# A nanobody against a DUF493 protein, design by design

Our target was a DUF493 domain-containing protein from Ignavibacteria.

Target sequence: MILGENEKRPQIEYPCEWSYRIIGDDIKKMVEAVEDAVKDLQYDLQASNISDKGNYFSISLKVFVENEVIRDIIYEKIKSHKNVKMVF

Starting nanobody, numbered sequentially along the chain: QVQLQESGGGLVQAGGSLRLSCAASGSNSRILLTGWYRQAPGKQRELLASINPGDRANYADSVKDRFTISRDNAKNTVYLQINSLKPEDTAVYYCNSYEYRYGRRAKDYWGQGTQVTVSS

Predicted structure:
Amino acid sequence: MILGENEKRPQIEYPCEWSYRIIGDDIKKMVEAVEDAVKDLQYDLQASNISDKGNYFSISLKVFVENEVIRDIIYEKIKSHKNVKMVF
Amino acid sequence: QVQLQESGGGLVQAGGSLRLSCAASGSNSRILLTGWYRQAPGKQRELLASINPGDRANYADSVKDRFTISRDNAKNTVYLQINSLKPEDTAVYYCNSYEYRYGRRAKDYWGQGTQVTVSS
Repeated sequence: MILGENEKRPQIEYPCEWSYRIIGDDIKKMVEAVEDAVKDLQYDLQASNISDKGNYFSISLKVFVENEVIRDIIYEKIKSHKNVKMVF
Repeated sequence: QVQLQESGGGLVQAGGSLRLSCAASGSNSRILLTGWYRQAPGKQRELLASINPGDRANYADSVKDRFTISRDNAKNTVYLQINSLKPEDTAVYYCNSYEYRYGRRAKDYWGQGTQVTVSS
């Protein structure tokens, strides 16, 4: 939780495009986790490498979500996969 | 869809070298991972090397001191330099591209293969 912006928090209007960054150790397993979590939703996917850690990869995921419940379900599904180390 | 064309195979004496090429064409998709595999008759296809969009390479332990994977983005081509070849390296070598296209699931695409034969 980041403090200091209590009165200025924007309201999120849905549906909207939401972004996740996924860090993990196996590109194919990470993409599988992402594609299972988003189901039939429209999404966009890009992968890169995190060179300082050596064995980690980064995926940028953009997905059009209908509401906060779906947004949070996607986050939790991706986060729970063993090859996913962090989700932002 | 993506079409992959391997080249550079052939007959070579033990101790020799070859450079395999994998040219990609017709793609509207984003490459997530490219790899080189090989398969000898009666054996399972084995991963030799892979390269990601950030040009980080990974190698199987059995080949990591003899093989080098590289990419030329201007030519949309991935190479496998295979040095100090041994008769046990005789196999069909395959290029693989793991790709995402907007509106579709990520998929593996394979080339037709190029034969490498190492004589003793």

Every structure and effect described here came from prediction, not measurement.

## 1. Positions 100 and 105

The first design changed the nanobody's CDR3, taking tyrosine 100 to arginine and arginine 105 to tryptophan. The modelled interaction got much weaker. Tyr100 had lain along target strand residues Tyr43 to Leu45, and Arg105 against the target's helix at Glu35, both making hydrogen bonds to backbone. Without them, the nanobody could not be placed reliably.

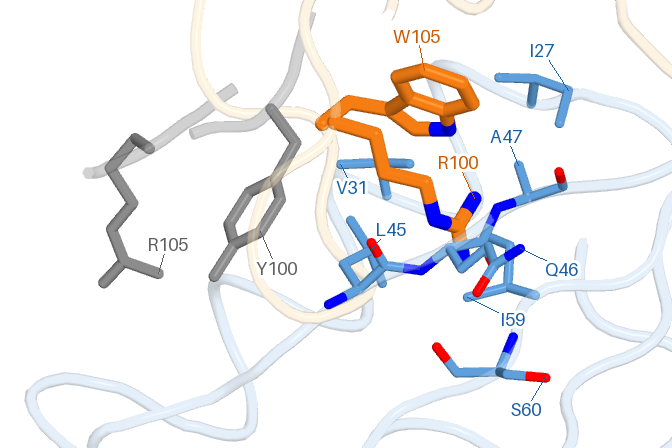
Arg100 and Trp105 overlaid on the parent pose near target Val31 and Leu45, with old side chains gray, new ones orange and target residues blue. Here and below, any dashes link polar atoms that lie close in one sampled model; the discussion ignores those that don't recur across predictions.

## 2. Positions 30 and 100

Next came arginine 30 to isoleucine, in CDR1, with tyrosine 100 to asparagine. Predicted affinity fell sharply, and the pose became uncertain. Arg30 had formed a salt bridge with target Asp44, which isoleucine cannot do, and asparagine probably covered the strand poorly.

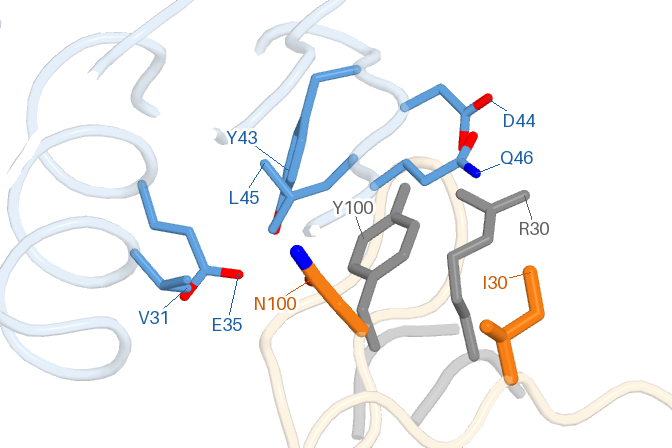
Ile30 and Asn100 overlaid on the parent pose beside target Tyr43 through Gln46.

## 3. Positions 52, 98 and 100

Here asparagine 52 in CDR2 and tyrosines 98 and 100 in CDR3 all went to phenylalanine. The modelled interaction got stronger, making this the parent sequence. Where Asn52 had only grazed the target, Phe52 nestled against its Ile27, Ala47, Ser48, Asn49 and Phe57. Both CDR3 rings kept their packing, although position 100 lost its hydrogen bond. Filling that partly hydrophobic patch plausibly helped, but no replacement was tested alone.

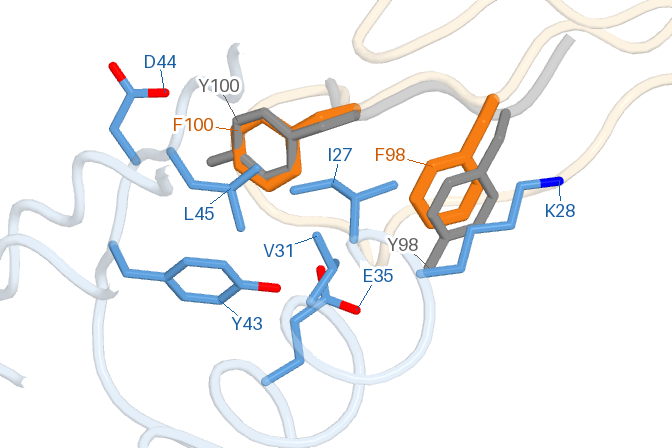
Phe98 and Phe100 with target Lys28, Val31 and Tyr43 through Leu45.

## 4. Positions 100 and 105

Taking phenylalanine 100 back to tyrosine, with arginine 105 to asparagine, was expected to reduce affinity greatly. No dependable pose emerged. The parent's Arg105 had paired with target Glu35 and Asp36. Since the starting nanobody accommodated tyrosine, shortening and neutralizing residue 105 seemed the likelier cause.

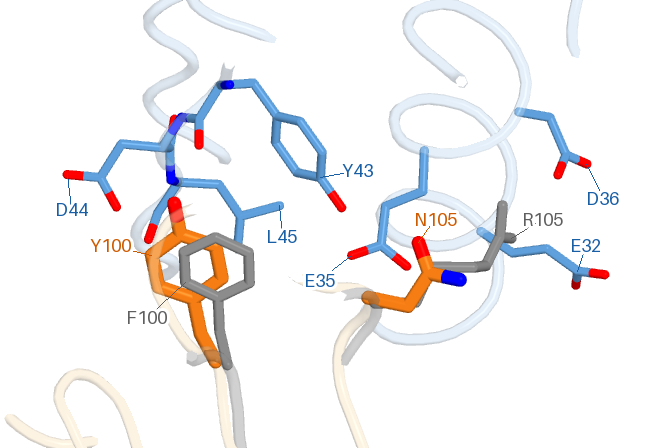
Tyr100 and Asn105 overlaid on the parent pose near target Glu35, Asp36 and Tyr43.

## 5. Positions 52, 58 and 100

This design combined phenylalanine 52 to isoleucine, asparagine 58 to valine and phenylalanine 100 to aspartate. Computed binding weakened drastically, leaving the geometry unresolved. Two packing rings were gone, along with Asn58's hydrogen bonds to target Asn49 and Gly54. The target's Asp44 may also have repelled the new aspartate.

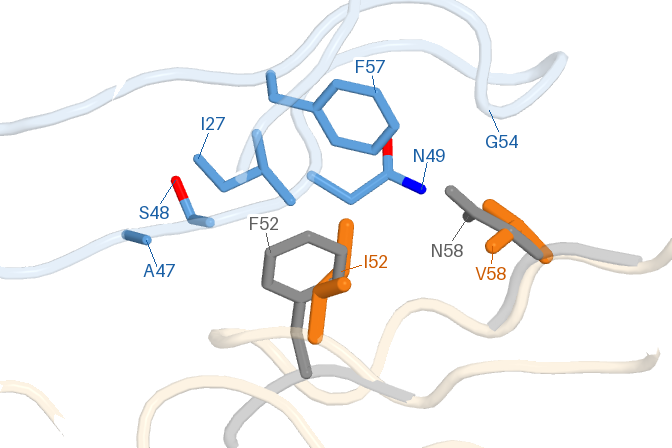
Ile52 and Val58 overlaid on the parent pose near target Asn49, Gly54 and Phe57.

## 6. Positions 57 and 106

What about alanine 57 to leucine in CDR2, with alanine 106 to tryptophan in CDR3? The modelled interaction became far weaker, with no trustworthy pose. Ala57 had hardly reached the target, but Ala106's backbone had hydrogen-bonded to target Glu35, perhaps leaving little room for tryptophan.

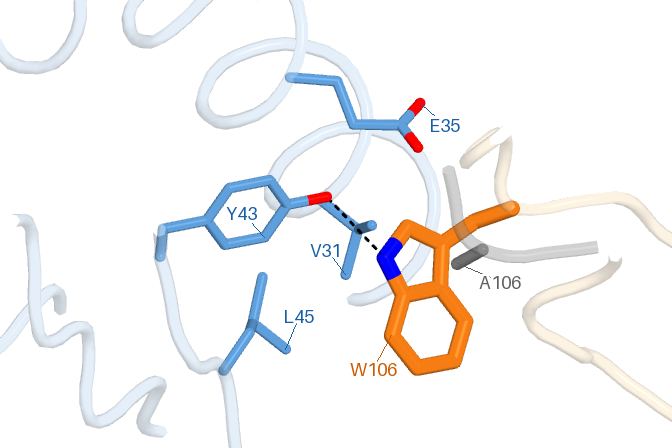
Trp106 with target Val31, Glu35, Tyr43 and Leu45.

## 7. Positions 52 and 101

Phenylalanine 52 to leucine, with arginine 101 to serine, cut predicted affinity substantially. Leu52 still met target Asn49 and Phe57 but lost Ile27, Ala47 and Ser48. Nanobody residue 101 made no lasting contact either way, which pointed toward the missing ring.

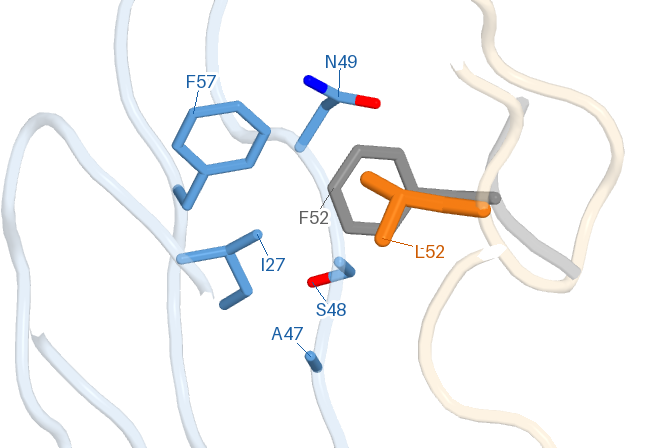
Leu52 with target Ile27, Ala47, Asn49 and Phe57.

## 8. Positions 56 and 99

Arginine 56 to lysine in CDR2, with glutamate 99 to asparagine in CDR3, was expected to enhance affinity, and both entered the parent sequence. Lys56 stayed against target Asn49 but gave up arginine's bonds to Ser51 and Asp52, while nanobody residue 99 had no steady partner before or after. The contacts did not explain this gain.

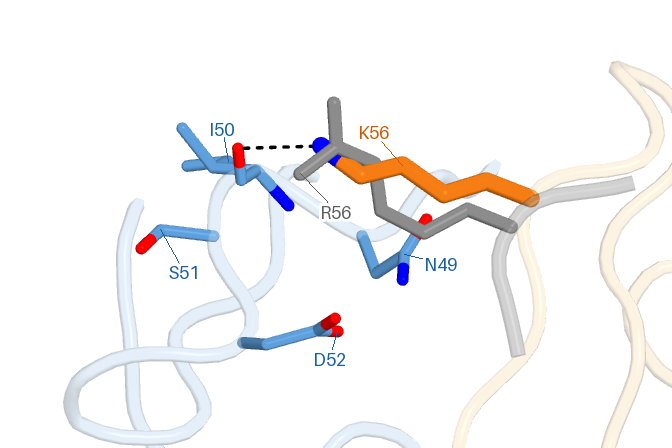
Lys56 with target Asn49 through Asp52.

## 9. Positions 34 and 54

Then came threonine 34 to asparagine in CDR1 and glycine 54 to proline in CDR2. The modelled interaction strengthened, giving a new parent sequence. Residue 34 stayed off the interface, and Pro54 merely brushed target Asn49. Proline may have stiffened the loop, where Pro53 gained packing against target Ala47 and Lys56 a hydrogen bond to the target's Gly54 backbone, though either replacement could have contributed.

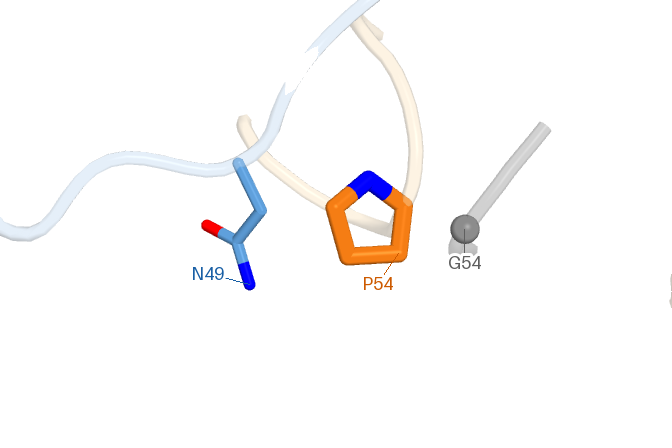
Pro54 with target Asn49.

## 10. Positions 54 and 98

With proline 54 and phenylalanine 98 both changed to glutamine, predicted affinity dropped steeply and the placement became doubtful. Phe98 had covered Ile27, Lys28 and Val31 on the target's helix, a surface probably ill suited to a polar amide. Any stiffening from proline went too.

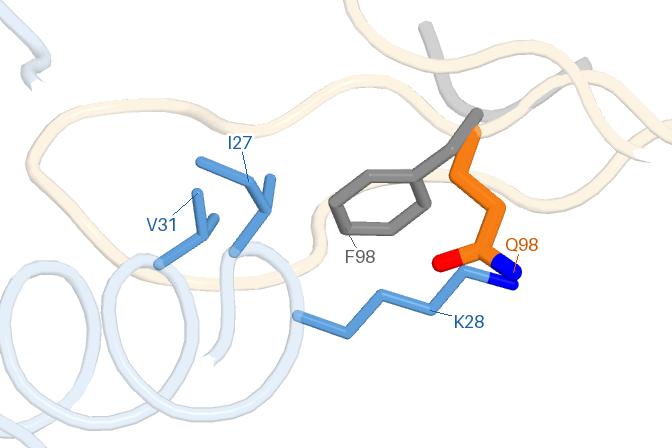
Gln98 overlaid on the parent pose beside target Ile27, Lys28 and Val31.

## 11. Positions 30 and 105

Arginine 30 to isoleucine, now with arginine 105 to glutamine, made the modelled interaction weaker. Ile30 lost the salt bridge to target Asp44 and the hydrogen bond to Leu45's backbone. Gln105 still leaned on target Glu35, though without a complementary charge.

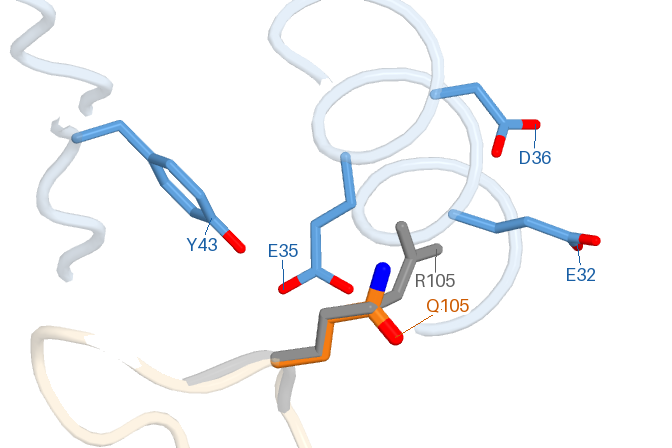
Gln105 with target Glu32, Glu35 and Asp36.

## 12. Positions 53, 100 and 104

Three replacements followed: proline 53 to leucine, phenylalanine 100 to tryptophan and arginine 104 to tyrosine. Predicted affinity was essentially unchanged, so the parent sequence stayed. Trp100 kept the strand packing and hydrogen-bonded to target Tyr43, Leu53 added contact with target Ser48, and residue 104 remained peripheral. Packing lost by the nanobody's Lys56 and Tyr102 may have offset the additions.

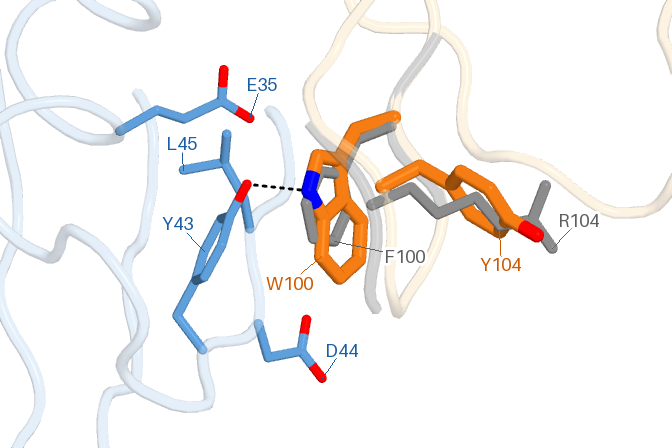
Trp100 and Tyr104 with target Glu35 and Tyr43 through Leu45.

## 13. Positions 98 and 102

Within CDR3, phenylalanine 98 went to leucine and tyrosine 102 to aspartate. The computed interaction was much weaker. Leu98 scarcely reached the target's helix. Tyr102 had hydrogen-bonded to target Gln42 and rested on Tyr43 and Asp44, whereas aspartate brought a presumably repulsive charge near Asp44.

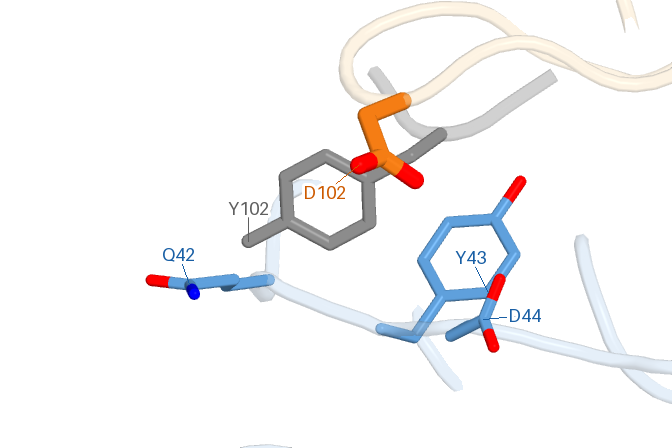
Asp102 with target Gln42, Tyr43 and Asp44.

## 14. Positions 52 and 102

Phenylalanine 52 to aspartate, with tyrosine 102 to phenylalanine, was expected to reduce affinity severely. Asp52 gained a hydrogen bond to target Asn49 but abandoned Ile27 and Ala47. Phe102, lacking the hydroxyl, lost the bond to target Gln42. Either loss could have mattered.

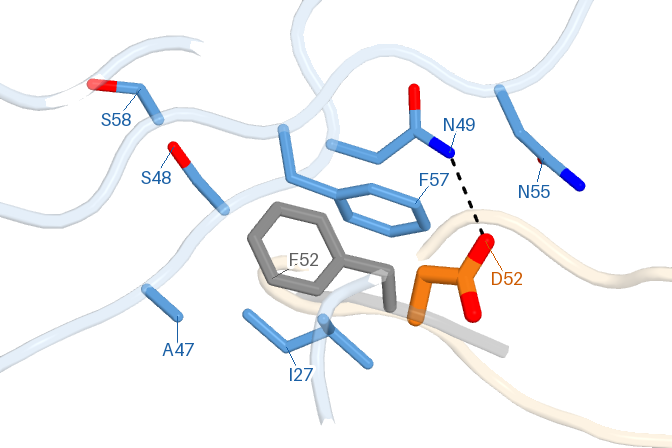
Asp52 with target Ile27, Ala47, Asn49 and Phe57.

## 15. Positions 31, 33 and 53

This design took isoleucine 31 to histidine and leucine 33 to glutamine in CDR1, plus proline 53 to glycine. Modelled binding became far weaker, without a convincing pose. Ile31 had been marginal, but Leu33 and Pro53 had covered target Ile27 and Ala47, respectively, so lost hydrophobic contact was a plausible cause.

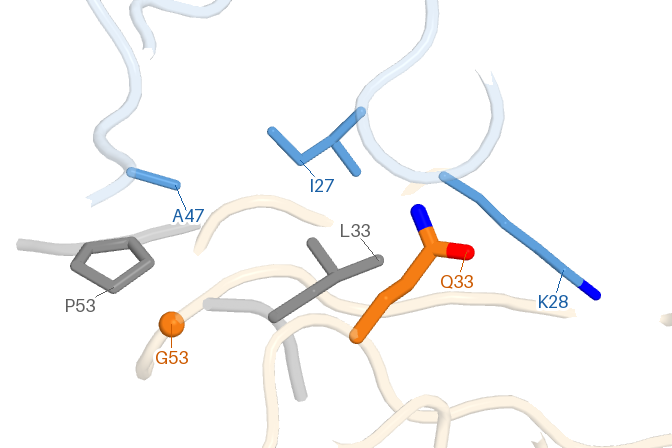
Gln33 and Gly53 with target Ile27, Lys28 and Ala47.

## 16. Positions 30, 98 and 102

Arginine 30 to asparagine came with phenylalanine 98 to glutamate and tyrosine 102 to isoleucine. Predicted affinity plunged, and no reliable arrangement remained. These replacements probably undermined the hold on the target's strand, around Asp44, and its helix, around Val31, at once.

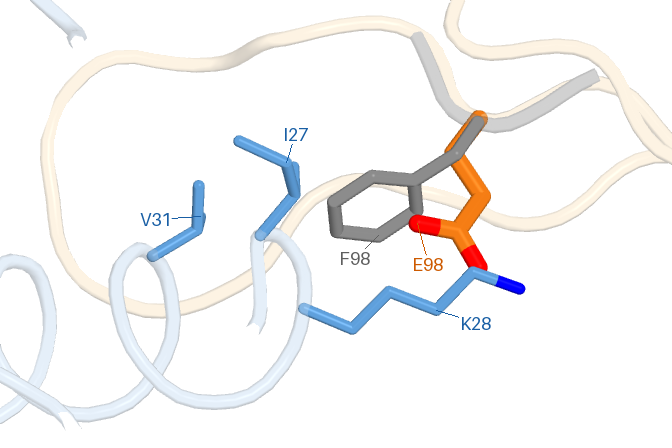
Glu98 overlaid on the parent pose beside target Ile27, Lys28 and Val31.

## 17. Positions 30 and 108

And arginine 30 to isoleucine with aspartate 108 to tyrosine, in CDR3? The modelled interaction weakened greatly, leaving the pose unclear. The original residues had formed salt bridges with target Asp44 and Lys28, respectively. Design 11 had carried Ile30 at less cost, hinting that Asp108 mattered too.

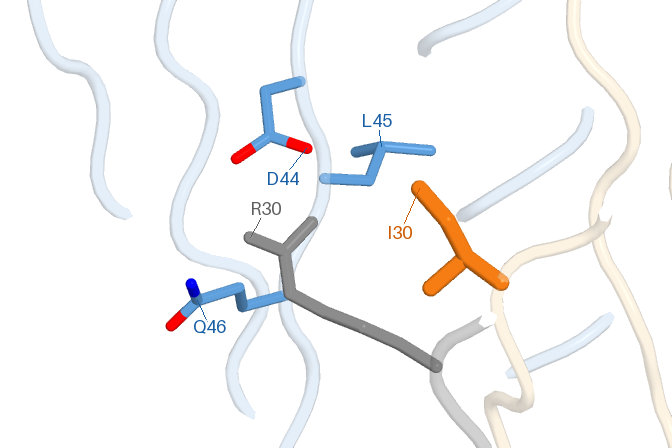
Ile30 with target Asp44, Leu45 and Gln46.

## 18. Positions 33 and 58

Leucine 33 to lysine, with asparagine 58 to histidine, reduced predicted affinity. His58 turned a glancing contact with target Asn55 into a hydrogen bond. Lys33, however, lost leucine's packing against target Ile27 and brought positive charge near Lys28, which may have outweighed that bond.

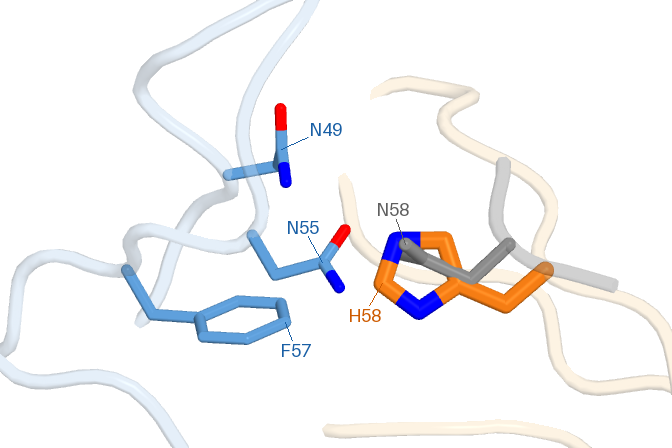
His58 with target Asn49, Asn55 and Phe57.

## 19. Positions 52 and 104

Phenylalanine 52 to leucine returned, alongside arginine 104 to glutamate. The modelled interaction got much weaker. Residue 104 still only skimmed target Glu35 and Tyr43, while Leu52 again missed target Ile27 and Ala47. As in design 7, the ring's reach appeared important.

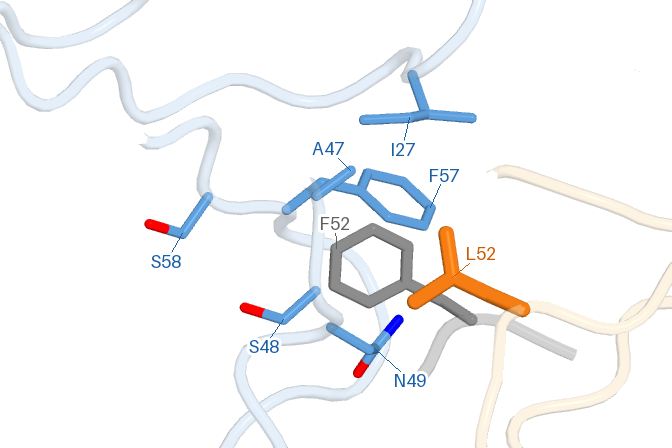
Leu52 with target Ile27, Ala47, Ser48 and Phe57.

## What the predictions favored

The best overall was design 9, with a far stronger predicted interaction than the starting nanobody. It carried Asn34, Phe52, Pro54, Lys56, Phe98, Asn99 and Phe100.

Final sequence: QVQLQESGGGLVQAGGSLRLSCAASGSNSRILLNGWYRQAPGKQRELLASIFPPDKANYADSVKDRFTISRDNAKNTVYLQINSLKPEDTAVYYCNSFNFRYGRRAKDYWGQGTQVTVSS

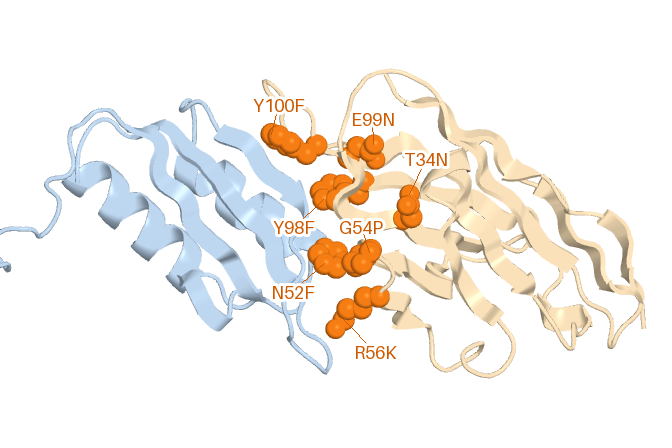
The final complex, with the target pale blue, the nanobody pale orange and replaced side chains as orange spheres.

So what did this target want? Replacements always came in groups, so the lessons remained inferences. The predictions favored aromatic rings: Phe52 against target Ile27, Ala47 and Phe57, Phe98 on the target's helix, phenylalanine or tryptophan at 100 along its strand, and Tyr102 reaching its Gln42. The nanobody's Leu33 and Pro53 extended this nonpolar cover, and Pro54 possibly steadied CDR2.

Around that core, they favored complementary charges, with the nanobody's Arg30, Arg105 and Asp108 facing target Asp44, Glu35 and Lys28, respectively. They disfavored swapping the rings for smaller or polar side chains, removing those charges, crowding Ala106, and placing like charges beside the target's Asp44 or Lys28.